Engineer: A loop phenylalanine sits among methionines and acidic residues at this site on a gammaproteobacterial glutamyl-tRNA amidotransferase.

The target is: MNKFFDNFYNFAGFGPAIKSKQPTVEALNFFESKLPAHLSEYWQEYGFCGWGKGIFWTVNPDDYKDILTQWLSGTSFEQRELDGIDKYYVIGRSAFGRLFIWGETSGQSIKIDTNFGMLLPADETKKLKERGQERTIDLFFAVKTKDDMEEEDLDENPLFDRAMAKLGPLEADEMYGFVPALALGGAPQLENLQKVKVIEHLSFLADLGEKTVMADIVAMSNALHK

The starting nanobody is: QVQLVESGGGLVQPGGSLRLSCAASGFTSSKAALGWFRQDPGKEREFVAALIWSGGFVAYADSVKGRFTISRDNAKNTLYLQMNNPKPEDTAVYYCARGHRYGLRGQVRYINYWGQGTQVTVSS

Co-folded model of the target and the binder:
């Protein structure tokens, strides 16, 4: 275990892996030229699996391909793929449906808060060029915290442990979803959480409303001064 | 207890500038959205701008983009709204607000805490 992944596994307390599914040879071969080799090594070592009792999941990007297309549709990221500038993959997701996106030219370039249609850009093009993809994917894991995965209720209290106690632990194909959805007027409260099938629920959320690409305050300040 | 205290309101000329301040206390989640809403008499509160306290993400109402800038000072626990080139339409009571991070979408239902408000008047 290298020191970067050790930070994720031990220091941040995401280990041990749960509900692991070993990658097929077909999946490893398909992603070999598209994603960092260290990511494939983590898939071989731990599988596609849950972390931190299921608050975070490393996933087979092929399972998320269609919903990612739905979530990027109508955004500048869709156009970047069409122009051949970048290509995007879901490499992780939270228990509440936050998506962590890898871009071939931009690294860990997008997070998607699917509960209310917020796309959170974090362009790492410079870091990717300076450090290479293997260091960049290692840093992706090393800096993760359980707080990055957590969802809060309206009173700013964390939901994950309470959701798990009420609803039971997640399987690899499940998430804690708000029903009714927040975009339909639902409230982010424990009593509105259910275990739902992750792909079906994320596809449903993608169609519910306007998707907004959120601005980074540092990027906006730099743009205004140029 | 979360407390929000606005200051810096007053009379300003069109094309001038004004800076609103909001002293925030009663620390809770760093994921909170903090921002500004404004209200004309007899109307609902209108979103102006918000940021995520721990992160760098911001949102602005279309009517204020490029003129207003939201910012924060962590050391003073203070939120700011810099109002440049104000127009008579910007005349309102301005409220500091804190809520769930989905308050970044500008919906009042995600706001849990309000300040008392500060009047901004842009002379015609």
């Amino acid at each position: 275990m290298n020191k970067f992944f050790d930070n994720f596994y031990n220091f941040a307390g995401f280990g041990p892996a749960i509900k692991s599914k070993q990658p097929t040879v077909e999946a490893l071969n398909f992603f070999e030229s598209k994603l960092p080799a260290h990511l494939s090594e983590y898939w071989q070592e731990y599988g596609f699996c849950g972390w931190g009792k299921g608050i975070f999941w490393t996933v087979n990007p092929d399972d998320y391909k269609d919903i990612l297309t739905q979530w990027l549709s109508g955004t500048s990221f869709e156009q970047r793929e069409l122009d051949g500038i970048d290509k995007y993959y879901v490499i992780g997701r939270s228990a509440f449906g936050r998506l962590f996106i890898w871009g071939e030219t931009s690294g860990q370039s997008i997070k998607i808060d699917t509960n209310f249609g917020m796309l959170l850009p974090a362009d790492e093009t410079k870091k990717l060029k300076e450090r290479g993809q293997e260091r960049t994917i290692d840093l992706f894991f090393a800096v993760k915290t359980k707080d990055d995965m957590e969802e809060e209720d309206l009173d700013e209290n964390p939901l994950f442990d309470r959701a798990m106690a009420k609803l039971g632990p997640l399987e690899a194909d499940e998430m804690y979803g708000f029903v009714p959805a927040l975009a339909l007027g639902g409230a982010p409260q424990l009593e509105n959480l259910q275990k739902v099938k992750v792909i079906e629920h994320l596809s449903f959320l993608a169609d519910l409303g306007e998707k907004t690409v959120m601005a980074d305050i540092v990027a906006m300040s730099n743009a205004l001064h140029k | 207890q979360v407390q929000l205290v606005e200051s810096g309101g007053g009379l300003v000329q069109p094309g001038g500038s004004l800076r609103l301040s909001c002293a925030a206390s009663g620390f809770t989640s760093s994921k909170a959205a903090l921002g500004w809403f404004r209200q004309d008499p007899g109307k609902e509160r209108e979103f102006v701008a918000a940021l995520i306290w721990s992160g760098g993400f911001v949102a602005y109402a279309d009517s204020v983009k490029g003129r207003f800038t939201i910012s924060r000072d962590n050391a003073k626990n203070t939120l700011y709204l810099q109002m440049n080139n104000p127009k008579p339409e910007d005349t309102a009571v301005y409220y500091c607000a804190r809520g769930h991070r989905y308050g970044l979408r500008g919906q009042v239902r995600y706001i849990n805490y309000w300040g008392q408000g500060t009047q901004v008047t842009v002379s015609s």

Analyst: Every structure and binding effect here is computed, not measured. Numbering runs sequentially along each chain, without an antibody scheme.

Engineer: What do S29N in CDR1 and Y110R in CDR3 do?

Analyst: Predicted binding is much weaker. Originally, S29 hydrogen-bonds to target E152, and Y110 rests on target P188. Arginine may suit that proline less than a ring does, but the mutant has no reliable pose to inspect.

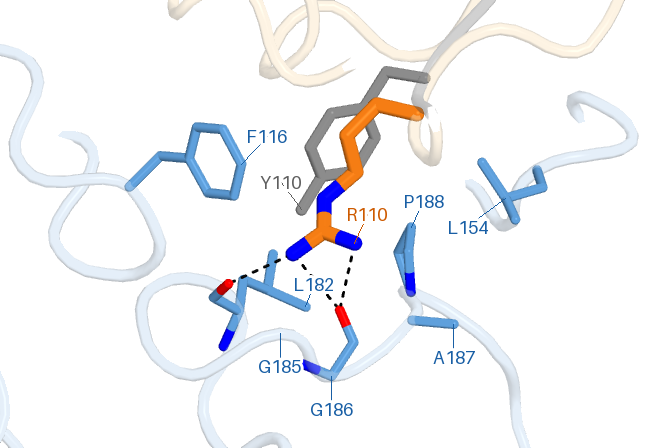
Y110R is shown near target L182 and P188, with the old side chain gray, the new orange and target residues blue. In every panel, a dashed line is a polar contact in that particular model; a bond that most other predictions lack is treated as absent in the text.

Engineer: What about L51W and F57L in CDR2?

Analyst: The mutant comes out far behind in the prediction, its placement uncertain. L51 only grazes target I217, while F57 lies against target L120, P121, M214 and D216. Tryptophan's bulk may be hard to accommodate, though either change could be responsible.

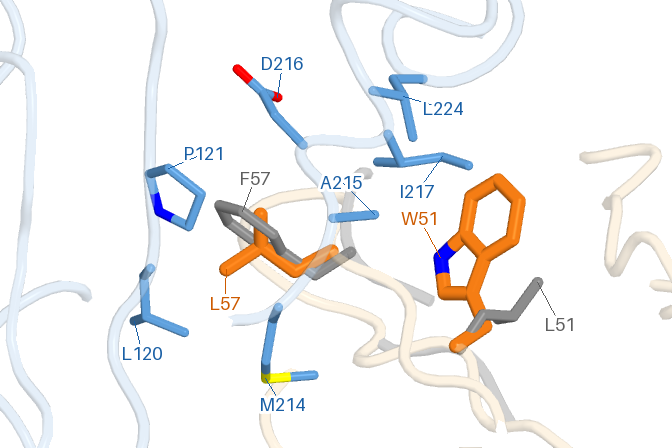
F57L and L51W appear with target L120, M214 and I217.

Engineer: And F57Y with its neighbor V58I?

Analyst: Predicted binding is essentially unchanged, so the start remains the current lead. Tyrosine still covers target L120 and M214, and isoleucine keeps the backbone hydrogen bond to target A215. Some packing goes, but similar chemistry seems tolerated.

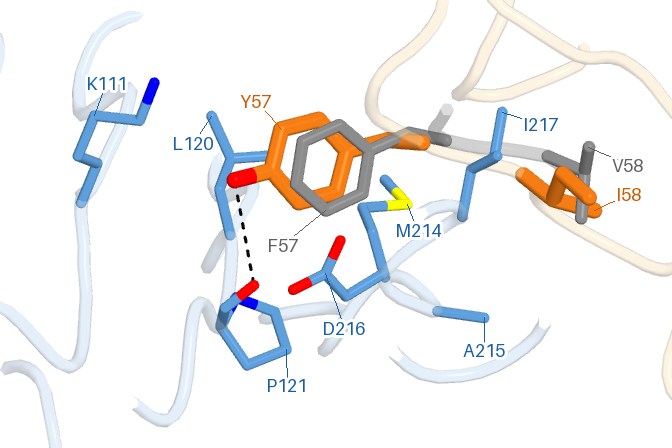
F57Y and V58I appear with target L120, M214 and A215.

Engineer: How do Y102A and L104V in CDR3 fare?

Analyst: Predicted binding is stronger, and both carry forward. Alanine keeps tyrosine's contact with target F116 but gives up L182; valine meets target M118 where leucine met M214. Smaller side chains may let the loop settle more easily.

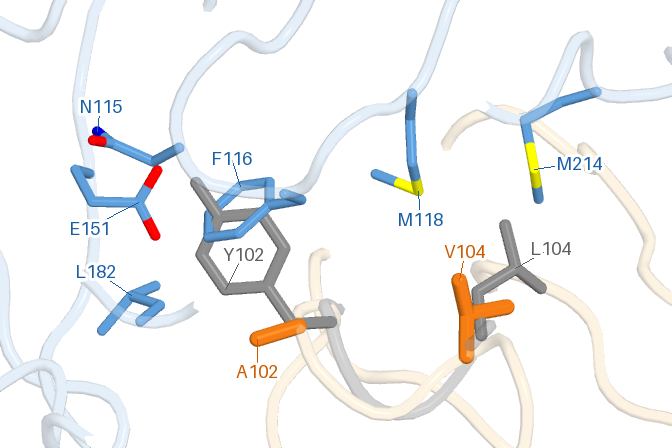
Y102A and L104V are drawn with target F116, M118, L182 and M214.

Engineer: What follows from F57S and Y110F?

Analyst: This is a better predicted binder and becomes the current lead. Serine keeps only target M214 from the old ring's contacts. F110 stays on target P188 but loses tyrosine's hydrogen bonds to the L182 and G186 backbone, while binder R109 gains one to G186. That exchange may help, though the contacts don't fully explain the gain.

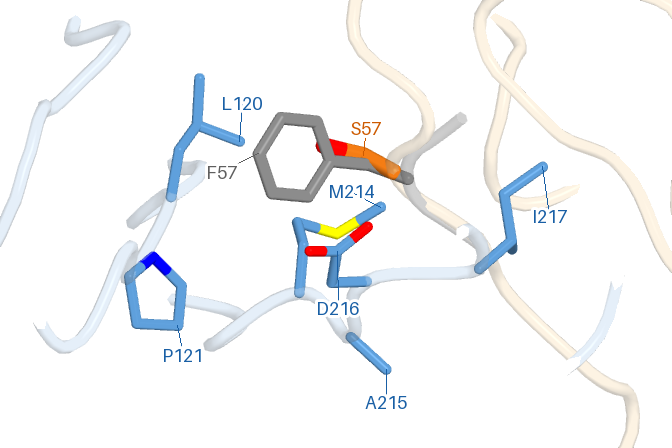
F57S is shown beside target L120, M214 and D216.

Engineer: What about R105S and N112Q in CDR3?

Analyst: Predicted binding is weaker. Serine loses arginine's hydrogen bonds to target T212 and the F116 backbone, probably for lack of reach. Glutamine touches target L154 without asparagine's bond to its backbone. Either loss could matter.

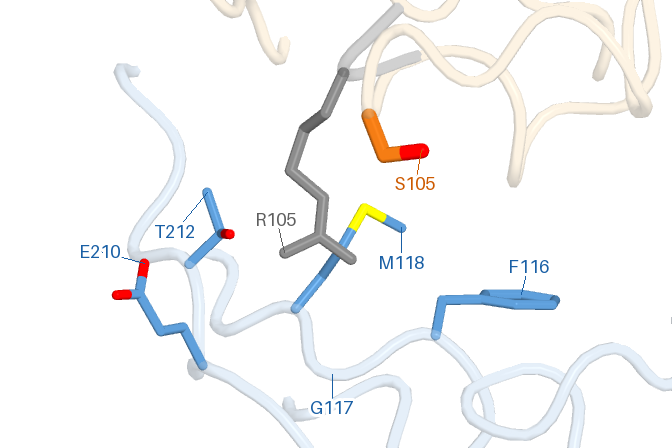
R105S appears with target F116 and T212.

Engineer: And R101D with Y113N, in the same loop?

Analyst: They make a much poorer predicted binder, with no dependable pose. R101 forms salt bridges with target D113 and E151, which would probably repel aspartate. Y113 has no consistent target contact, so any effect there may be indirect.

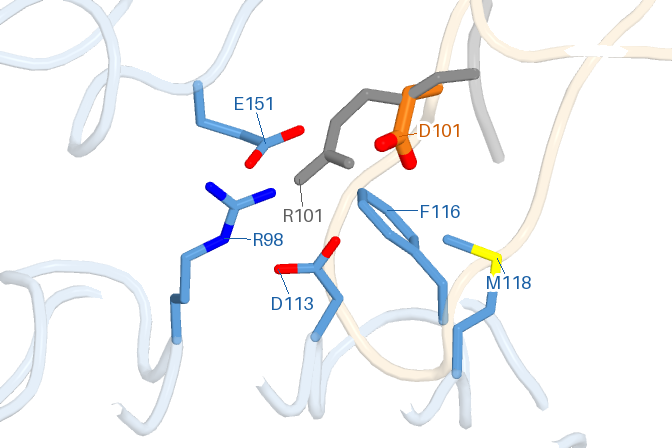
R101D is overlaid on the earlier design's pose near target D113 and E151.

Engineer: How about S57D and A102L?

Analyst: Predicted binding is far weaker. Aspartate leaves target M214 and only brushes L120, while binder G56 loses its backbone bond to target I217. Leucine reaches target L182 as well as F116. A charge beside the nonpolar patch may unsettle CDR2.

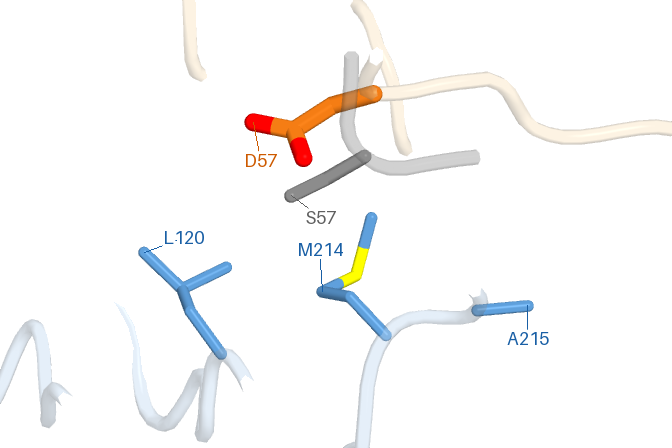
S57D is drawn with target L120, M214 and A215.

Engineer: What happens with S29K and Y113F?

Analyst: The pair falls far behind in the prediction and cannot be placed confidently. Lysine might seem suited to target E152 and E156, but serine's short hydrogen bond to E152 may need a compact residue. An indirect cost from removing Y113's hydroxyl is also possible.

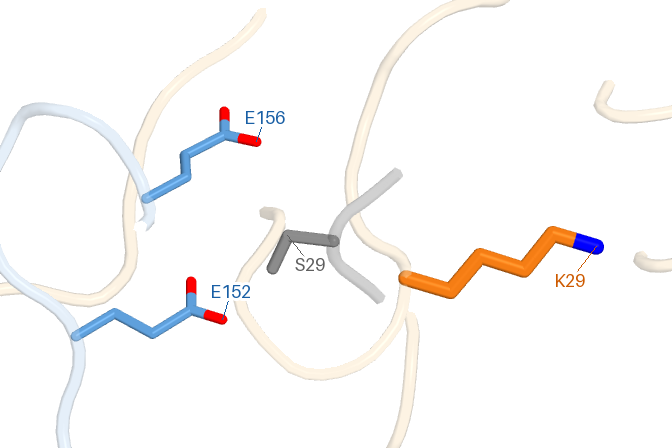
S29K is overlaid on the earlier design's pose beside target E152 and E156.

Engineer: And G56Y in CDR2 with R105E?

Analyst: Predicted binding is much weaker. Tyrosine loses glycine's backbone bond to target I217 and scarcely reaches A215 and D216. Glutamate still bonds to target T212 but not the F116 backbone, plausibly because it cannot donate a hydrogen bond to a carbonyl.

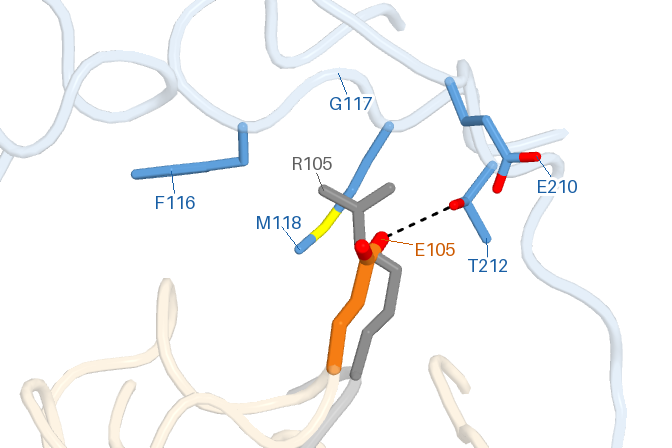
R105E appears with target F116, M118 and T212.

Engineer: What do H100W and R101H do in CDR3?

Analyst: The result is a far poorer predicted binder, without a trustworthy pose. H100 fits among target F116, L154 and P188 and bonds to the E152 backbone; tryptophan may crowd that space. At 101, a shorter, mostly neutral histidine is unlikely to replace arginine's salt bridges.

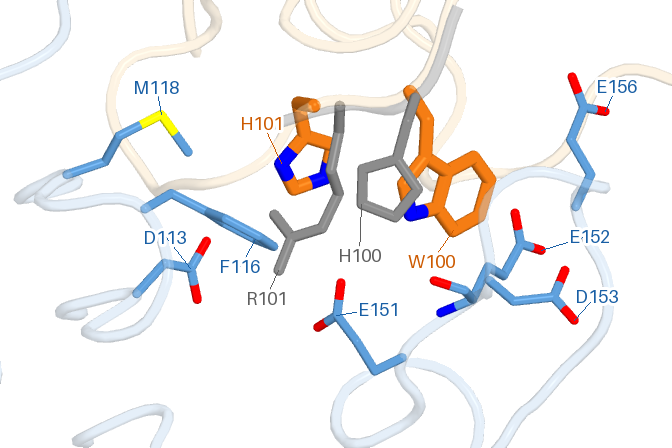
H100W and R101H are overlaid on the earlier design's pose near target D113, F116, E151 and E152.

Engineer: How does S57K with R105Y compare?

Analyst: It comes out far behind in the prediction. Lysine adds target L120 to serine's M214 contact, and tyrosine lies against target F116 and M118, but arginine's hydrogen bonds disappear. Extra packing apparently cannot offset that loss, the new charge at 57, or both.

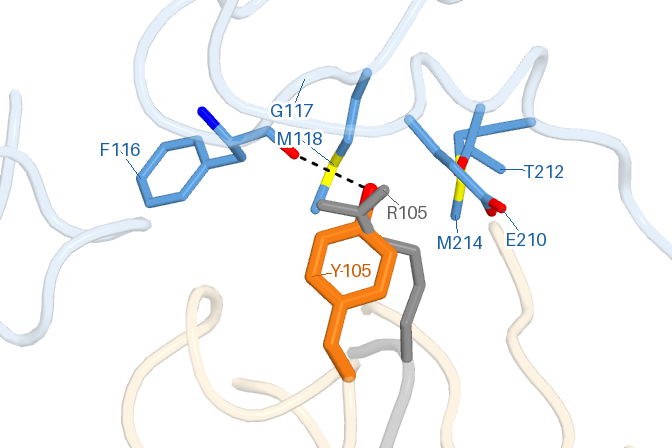
R105Y is shown with target F116, M118 and T212.

Engineer: And the binder's R98D and R109P, in CDR3?

Analyst: Predicted binding is far weaker, and the pose is unresolved. Binder R98 pairs with target E156, so aspartate could turn attraction into repulsion. R109 bonds to the target backbone at L182 and G186; proline cannot donate those bonds and may bend the loop.

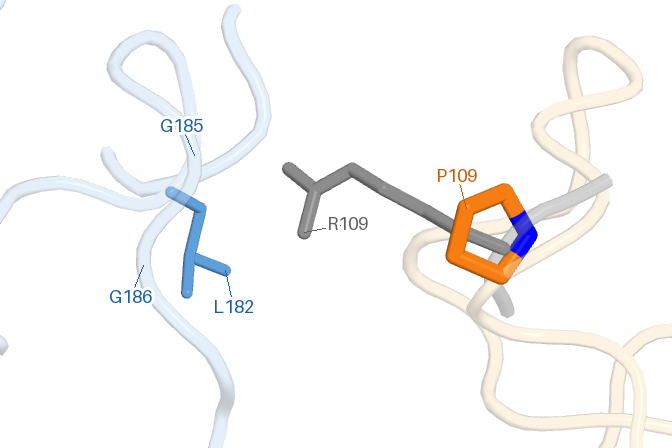
R109P appears with target L182, G185 and G186.

Engineer: What about L51Y and G56D?

Analyst: This mutant is a poorer predicted binder. Both new side chains settle against target I217, the backbone bond at 56 survives, and binder I52 gains contact with target M118 and M214. The contacts don't explain the decline; replacing flexible glycine may strain the loop.

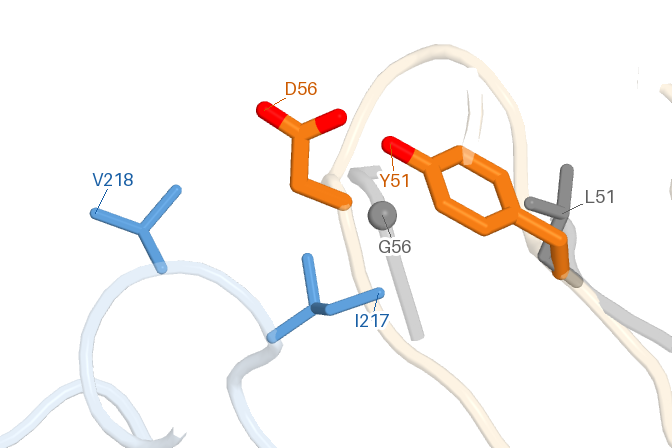
G56D and L51Y are drawn beside target I217 and V218.

Engineer: And V58F with R105L?

Analyst: Predicted binding is weaker. Phenylalanine loses valine's backbone bond to target A215 and makes only glancing contacts. Leucine trades arginine's hydrogen bonds for packing against target M118, T212 and M214. Both changes remove polar links that may hold the loops in place.

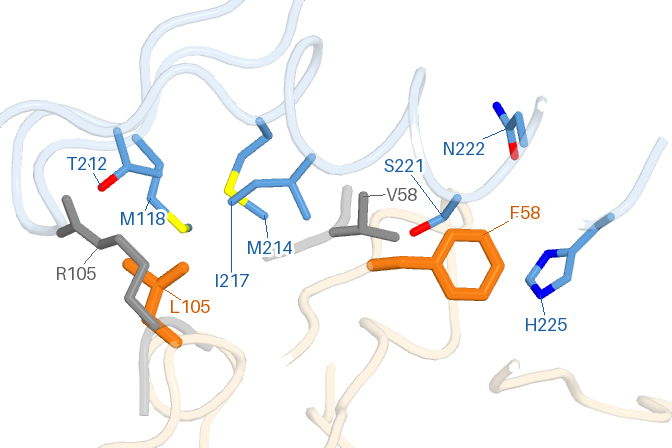
R105L and V58F appear with target M118, T212, M214 and I217.

Engineer: Which design is best overall?

Analyst: The current lead, carrying F57S, Y102A, L104V and Y110F. Its predicted binding is much stronger than the start's, with moderate confidence in the interface.

Its sequence is: QVQLVESGGGLVQPGGSLRLSCAASGFTSSKAALGWFRQDPGKEREFVAALIWSGGSVAYADSVKGRFTISRDNAKNTLYLQMNNPKPEDTAVYYCARGHRAGVRGQVRFINYWGQGTQVTVSS

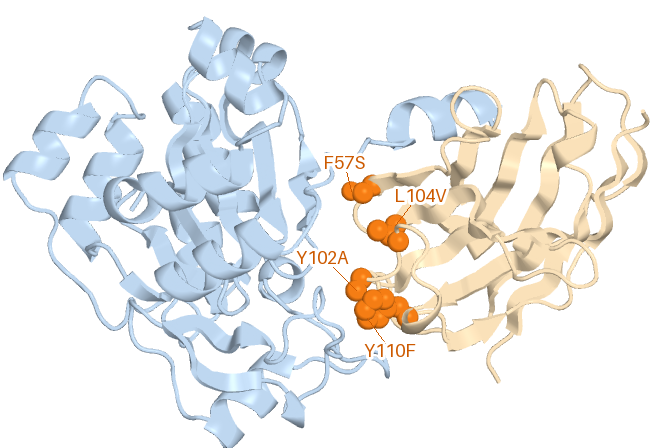
The whole complex shows the target in pale blue, the binder in pale orange and the changed side chains as orange spheres.

Engineer: What does this target want from a binder?

Analyst: Changes come in pairs, so individual preferences are inferences. The predictions favor positive side chains facing the target's acids: binder R101 at D113 and E151, and binder R98 at E156. K31 also pairs with target D147, though it is never varied. Hydrogen bonds come from binder S29, H100, R105, R109 and N112, while G56 and a valine or isoleucine at 58 pair backbone to backbone with target I217 and A215.

On the nonpolar surfaces, they favor compact residues: A102 against target F116, and V104 near target M118 and M214. Serine at 57 does well alongside F110, which keeps a ring on target P188. They argue against reversing the arginines' charges, putting charge at 57, enlarging 29, 51, 56 or 100, and trading hydrogen bonds for extra packing.